# Nanobody design against a CopY/TcrY family copper transport repressor

Target, from Bombilactobacillus mellifer: MTSTSKQISSAEWELMRVVWTLKTASSREIIQAAQQQQAWSASTIKTLLRRLVQKGALQTQKTPHHFVYSPQITEGQAQVDLAENCWQQICDMKKGSILQHLVQQSPLSQTDIHQLQKILTTKLPSAPQSVPCNCLATADHCCIGKETQDD

Starting nanobody (numbered sequentially, not by an antibody scheme): QVQLQESGGGLVQAGGSLRLSCAASERLSRLKAVGWFRQGPGKEREFAAAIYLRLGDTYYADSVKGRFTISRDNDKNTVYLQMNSLKPDDTAVYYCAAQGLRGFGFPHVPEDYDYWGQGTQVTVSS

Predicted starting complex, target first:
Amino acid sequence: MTSTSKQISSAEWELMRVVWTLKTASSREIIQAAQQQQAWSASTIKTLLRRLVQKGALQTQKTPHHFVYSPQITEGQAQVDLAENCWQQICDMKKGSILQHLVQQSPLSQTDIHQLQKILTTKLPSAPQSVPCNCLATADHCCIGKETQDD
Amino acid sequence: QVQLQESGGGLVQAGGSLRLSCAASERLSRLKAVGWFRQGPGKEREFAAAIYLRLGDTYYADSVKGRFTISRDNDKNTVYLQMNSLKPDDTAVYYCAAQGLRGFGFPHVPEDYDYWGQGTQVTVSS
């Protein structure tokens, strides 16, 4: 088996944050930056870098003087992926209430709020009256009861 | 089970242009990314371009950067590859591929793509 699950561990994620900050950097630069934030050996950091290259998150490029690492996906896209991977584990029926909680707890700029309002306005006309449970493919009883509806 | 159907391949003169289409059987919002891979005569399959559908980020192989543009039409559930300034080396079967909603997937990694089309032939004559 030549491929593994495309999961990014917490340690790997922390290292990707370093690399996104540096943009393109040598292993030496990455080690120096990561060691200011984490108590990791250079050996541990090199192992994490190798895993990230194997997963495709980083690529190496030979310059005339050394090898550099660069991210293969933007930090923004990776952050969306992280959030959506977590989000998919939540029952569709519950997502509305959880999203309300997250909006209440999150630091949001006025611009963020305006963009969210625009999204909600666009979404409303095509939205269903209620969102069905999707916990089990064959049964509704895993998420007994539907959200309250105006019917 | 997402089905992908490529179209728009054909024969074109060097320096010419061609637009490939990839129609998906599902809404694009249910996909993480759509990419194009190509396999030339006697060559291994290689990455050409990809678009990540949430933020619209695009990625290109160095060999096509500046000449190819990937785009999408959400209403038609279709992704396009506009290929300009075509060269004989661009001759290949072009495959559309899509990543489903999974952990992390990267644009150039074929194993991260869950769904594949049958391919469309592009031939660039000198």

All structures and effects on binding described here were predicted computationally, not measured in a laboratory.

## Round 1: Positions 59 and 105

Carrying proline in place of Tyr59 and histidine in place of Gly105, the binder was predicted to be far weaker than the starting design. In CDR2, Tyr59 had rested against target Ile73 and hydrogen-bonded to the Thr74 backbone, while Gly105 in CDR3 had only grazed Ile73. The variant could not be placed reliably. Proline removed the tyrosine's ring and hydroxyl, and histidine added bulk, so either could have been responsible. The starting design remained the current lead.

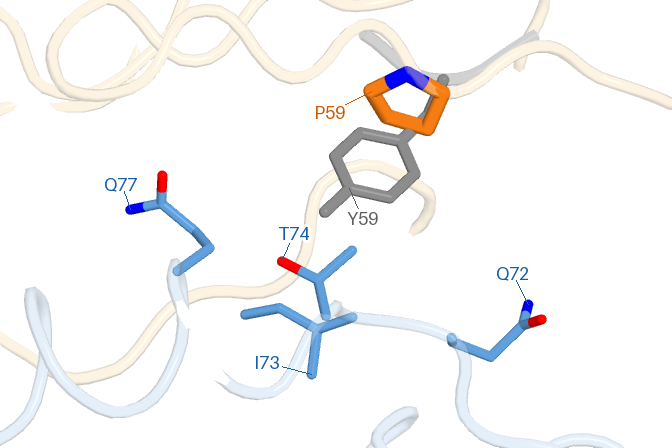
Proline in place of Tyr59 near target Ile73, Thr74 and Gln77, with the old side chain gray, the new one orange and target residues blue. Throughout, dashed lines are the polar contacts of just the one model drawn; some don't hold up in repeat predictions, and the text doesn't count them.

## Round 2: Positions 104 and 106

Tryptophan in place of Phe104 and aspartate in place of Phe106 were evaluated together, and the prediction was strongly unfavorable. In CDR3, Phe104 had nestled among target Ile8, Trp13, Asp81 and Leu82, with a backbone hydrogen bond to Lys6. Phe106 had covered target Lys55, Gly56, Ala57 and Ile73. No dependable complex emerged. Tryptophan may have been too large, and aspartate brought charge to a largely nonpolar patch. Neither was kept.

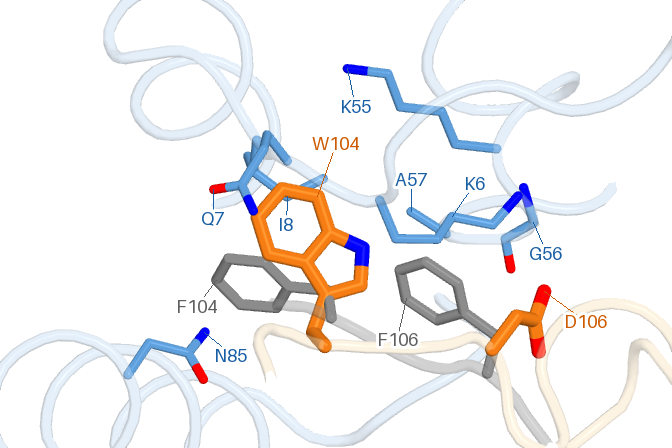
Trp104 and Asp106, overlaid on the earlier design's pose, near target Lys6, Ile8, Lys55 and Ala57.

## Round 3: Positions 104 and 108

Given leucine in place of Phe104 and arginine in place of His108, the binder was expected to bind worse. Leu104 touched target Ile8, Ala78 and Asp81 but lost Trp13, Leu82 and the backbone bond to Lys6, suggesting that it underfilled the site. In CDR3, His108 had lain against target Gly56 and Gln72; arginine instead hydrogen-bonded to Gln72, which binder Pro107 also contacted. The current lead stood.

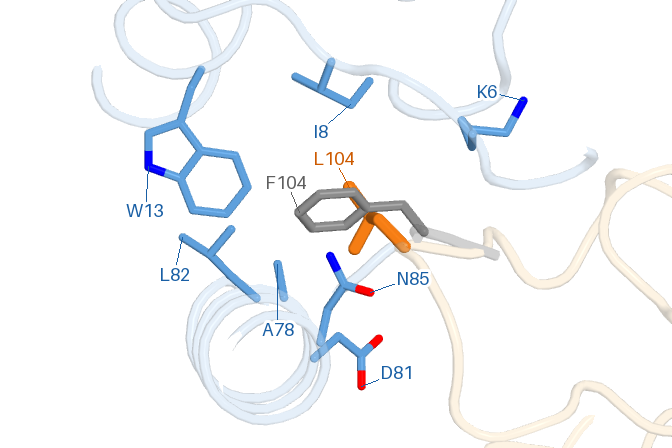
Leucine in place of Phe104 among target Ile8, Trp13, Ala78, Asp81 and Leu82.

## Round 4: Positions 102 and 106

With tyrosine in place of Arg102 and leucine in place of Phe106, predicted affinity fell sharply against the current lead. Arg102 in CDR3 had merely brushed target Asn85, whereas Phe106 had spanned Lys55 to Ala57 and Ile73. The variant's placement was uncertain. Leucine preserved hydrophobicity but not the flat ring, a plausible cost, although Tyr102 may have contributed. Both were dropped.

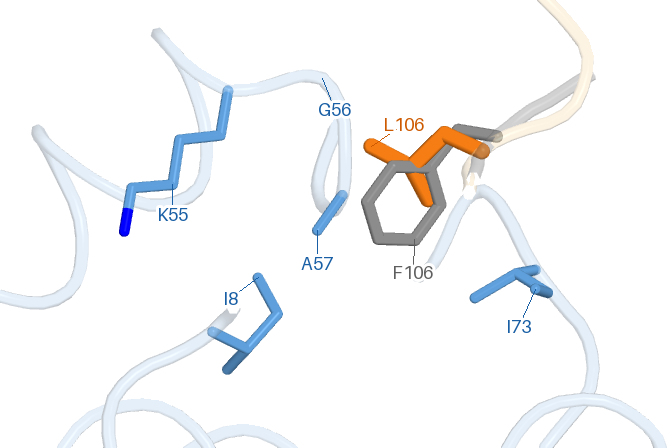
Leucine in place of Phe106 beside target Ile8, Lys55, Gly56, Ala57 and Ile73.

## Round 5: Positions 52 and 105

Leucine in place of Tyr52 with glutamate in place of Gly105 was annotated as strongly affinity-reducing in the prediction. Tyr52 in CDR2 had leaned on Gln77 in a target helix. No trustworthy arrangement was found. Losing the ring could have mattered, as could adding a negative charge near that helix's acidic Asp81. The current lead was unchanged.

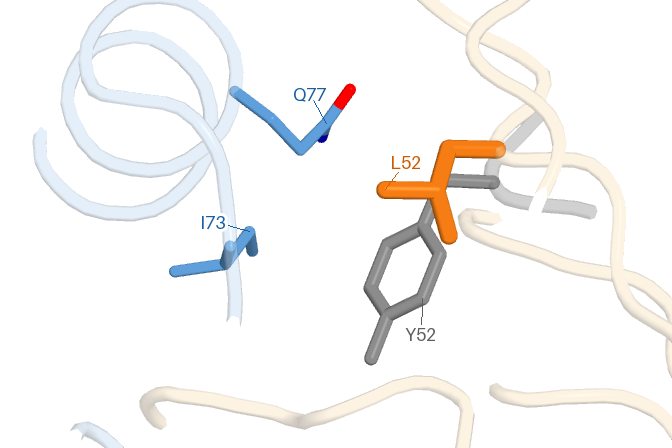
Leucine in place of Tyr52 near target Ile73 and Gln77.

## Round 6: Positions 104 and 106

With proline in place of Phe104 and leucine in place of Phe106, the binder was probably far weaker than the current lead. It had no credible modelled position on the target. Both rings were gone, and proline lacks a backbone NH and restricts loop shape, which may have disrupted the pairing with target Lys6. The pair was discarded.

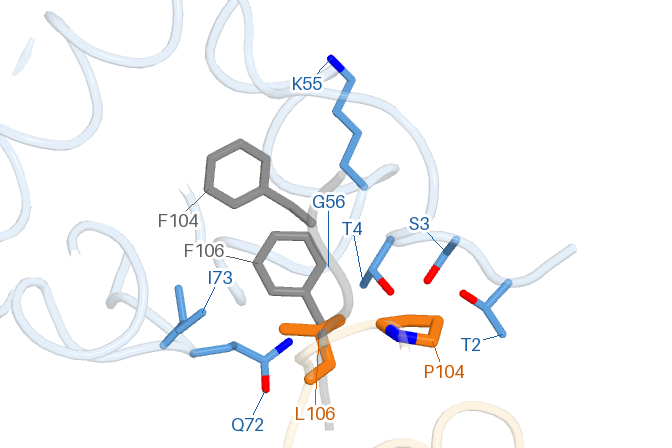
Pro104 and Leu106 with target Thr2 to Thr4, Lys55, Gly56 and Ile73.

## Round 7: Positions 54 and 103

The computed call on glutamine in place of Arg54 and phenylalanine in place of Gly103 was unfavorable. In CDR2, Gln54 kept contact with target Val80 and hydrogen-bonded to Gln77, but forfeited arginine's salt bridge to Glu84. Phe103 traded glycine's backbone bond to target Asn85 for bonds to Ser5 and Lys6, and touched Glu84, Asn85 and Gln88. Binder Phe104 lost its own Lys6 bond, hinting that CDR3 had shifted. Despite gains elsewhere, including a salt bridge from binder Lys32 to target Asp81, neither mutation was retained.

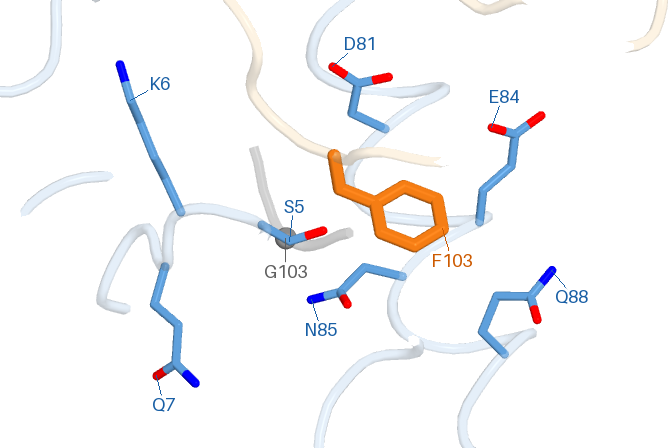
Phenylalanine in place of Gly103 near target Ser5, Lys6, Glu84, Asn85 and Gln88.

## Round 8: Positions 103 and 107

Given glutamate in place of Gly103 and valine in place of Pro107, the binder was expected to bind far worse. Gly103 had bonded through its backbone to target Asn85, and Pro107 had only skimmed Gln72. The complex was too uncertain to interpret, though replacing a flexible glycine and a rigid proline could have reshaped CDR3. The current lead stayed.

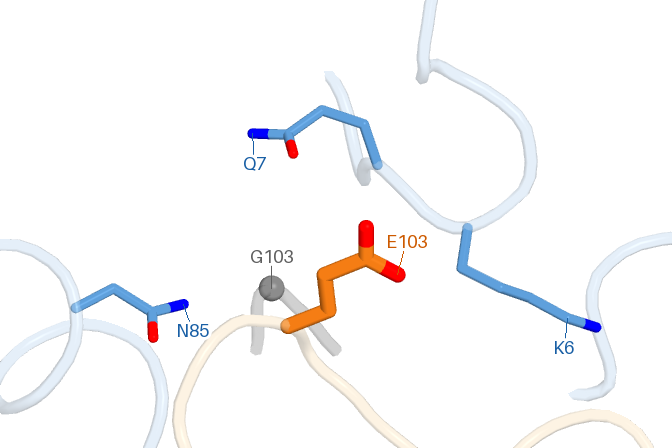
Glutamate in place of Gly103 near target Lys6, Gln7 and Asn85.

## Round 9: Positions 55 and 106

Following phenylalanine in place of Leu55 and arginine in place of Phe106, modelled affinity decreased greatly. Leu55 in CDR2 had sat against Gly76 and Val80 on the target helix. No convincing binding mode remained. A larger ring may have crowded the helix, while arginine put positive charge near target Lys55. Both were set aside.

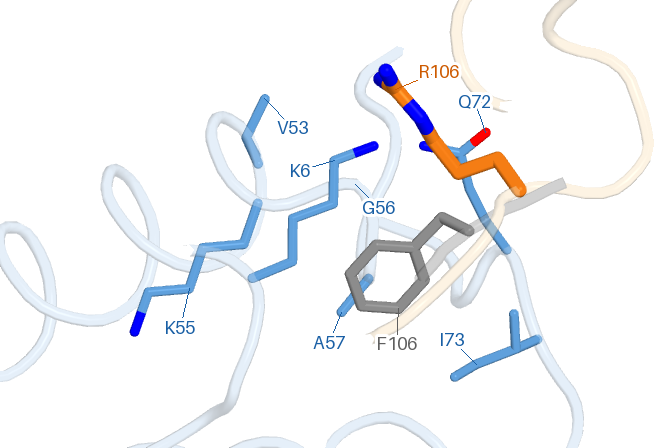
Arginine in place of Phe106 near target Lys6, Lys55, Gly56, Ala57 and Ile73.

## Round 10: Positions 54 and 106

The predicted annotation for phenylalanine in place of Arg54 and tyrosine in place of Phe106 was roughly affinity-neutral. Phe54 touched target Val80 but could not form the Glu84 salt bridge. Tyr106 preserved the old ring's contacts and added a hydrogen bond to the target's Lys6 backbone, suggesting that this patch accepted another aromatic ring. Binder Lys32 gained a salt bridge to target Asp81, while Gly103 and Phe104 lost their backbone bonds. Gains and losses may have cancelled, and the current lead was kept.

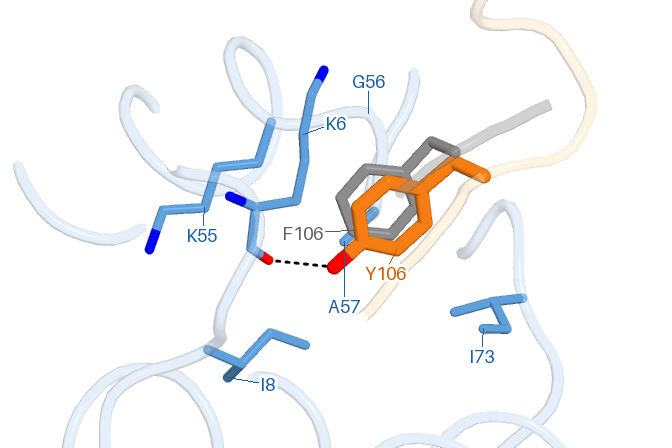
Tyrosine in place of Phe106 beside target Lys6, Ile8, Lys55, Ala57 and Ile73.

## Round 11: Positions 105 and 108

Carrying serine in place of Gly105 and arginine in place of His108, the binder was predicted to be stronger than the current lead. Where glycine had made little contact, the Ser105 backbone hydrogen-bonded to target Gln77 and Asp81. Arg108 gave up target Gly56 but lay against Gln72 and hydrogen-bonded to it. Binder Lys32 in CDR1 formed salt bridges with target Asp81 and Glu84, and binder Tyr52 bonded to Asp81.

Serine may have steadied the loop without much bulk, although neither mutation was isolated. Arg108 had also appeared in round 3, which pointed to Leu104 as the likelier liability there. This variant became the current lead.

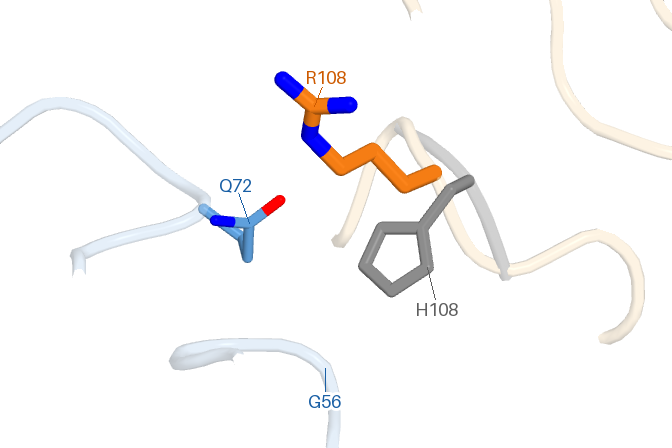
Arginine in place of His108 near target Gly56 and Gln72.

## Round 12: Positions 105 and 106

Leucine in place of Ser105 and leucine in place of Phe106 drew a strongly unfavorable prediction. Leu105 retained the backbone bonds to target Gln77 and Asp81. Leu106 kept target Lys55, Ala57 and Ile73 but lost Lys6, Ile8 and Gly56, which the ring had reached in the current lead. Binder Tyr52 gained target Val80, but Lys32 lost its Glu84 salt bridge. Poorer coverage at 106 was a plausible cause, though Leu105 could have shared the blame. Neither was adopted.

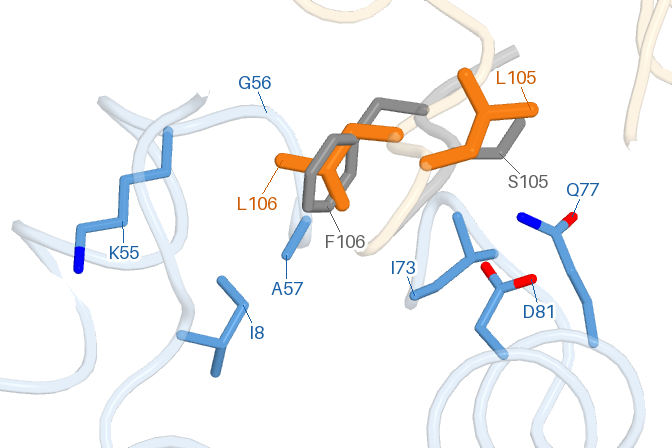
Leu105 and Leu106 with target Ile8, Lys55, Ile73, Gln77 and Asp81.

## Round 13: Positions 59 and 105

With valine in place of Tyr59 and leucine in place of Ser105, the binder was likely to bind far worse. In the current lead, Tyr59 had contacted target Ile73 and hydrogen-bonded to Gln77 and the Thr74 backbone. The variant found no reliable position. Short, nonpolar valine could not supply those bonds, although Leu105 again confounded the comparison. The current lead held.

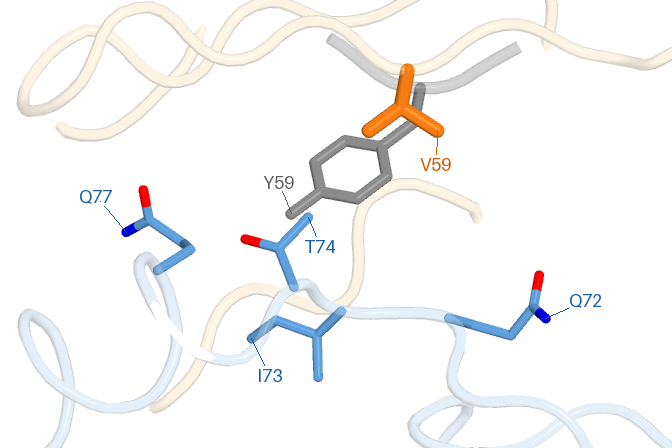
Valine in place of Tyr59 near target Gln72, Ile73, Thr74 and Gln77.

## Round 14: Positions 34 and 55

Predicted affinity increased following methionine in place of Val34 and asparagine in place of Leu55. Neither residue at CDR1 position 34 contacted the target consistently. Asn55 only brushed target Gly76, Gln77 and Val80, loosening leucine's contact with the helix. Binder Tyr52 gained target Val80, while Arg54 and Tyr59 lost close packing with Glu84 and Gln77, respectively. These contacts did not explain the improvement. The variant became the current lead.

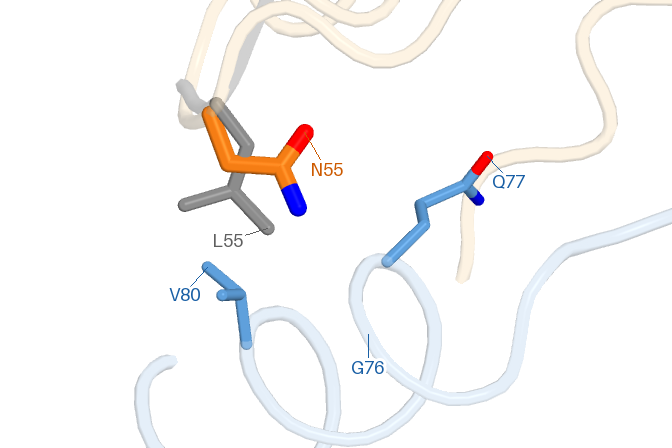
Asparagine in place of Leu55 beside target Gly76, Gln77 and Val80.

## Round 15: Positions 30 and 101

Asparagine in place of Arg30 with proline in place of Leu101 was computed to be about affinity-neutral. Neither position, in CDR1 and CDR3 respectively, held a lasting target contact before or after, which probably explained the tolerance. Binder Arg54 regained packing against target Glu84. The mutations were not carried forward.

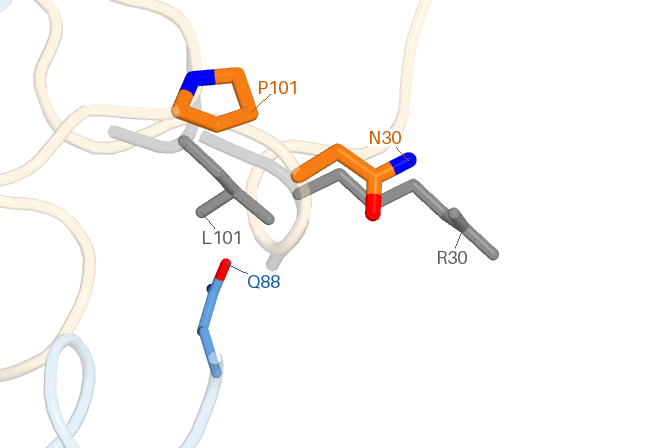
Asn30 and Pro101 shown with target Gln88.

## The final design

The best design came from round 14 and carried Met34, Asn55, Ser105 and Arg108. It was predicted to bind far better than the start, with moderate confidence in the modelled interface.

Final sequence: QVQLQESGGGLVQAGGSLRLSCAASERLSRLKAMGWFRQGPGKEREFAAAIYLRNGDTYYADSVKGRFTISRDNDKNTVYLQMNSLKPDDTAVYYCAAQGLRGFSFPRVPEDYDYWGQGTQVTVSS

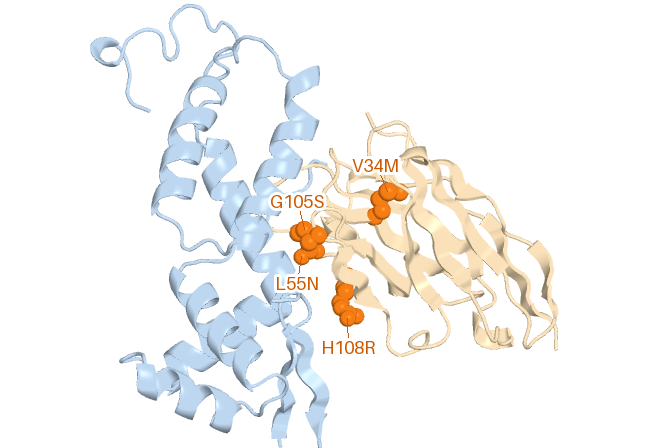
The final complex, with the target pale blue, the binder pale orange and side chains differing from the start as orange spheres.

## What the target wants

The predictions favored aromatic rings at the heart of CDR3: phenylalanine at 104 against target Ile8, Trp13, Ala78 and Leu82, and phenylalanine, or possibly tyrosine, at 106 over Lys55 to Ala57 and Ile73. Between them, small Ser105 offered its backbone to target Gln77 and Asp81, while nearby Arg108 engaged Gln72.

Along the target helix, the favored design set binder Lys32 and Arg54 against acidic Asp81 and Glu84. Binder Tyr52 and Tyr59 combined packing with hydrogen bonds around target Thr74, Gln77 and Asp81, and binder Asp57 bonded to Thr74. Position 55 did not appear to need a hydrophobic side chain.

The predictions disfavored variants that replaced Phe104, put aliphatic or charged residues at 106, removed either CDR2 tyrosine, or placed large side chains at 103 or 105. Because every mutation came paired with another, these preferences remained inferences.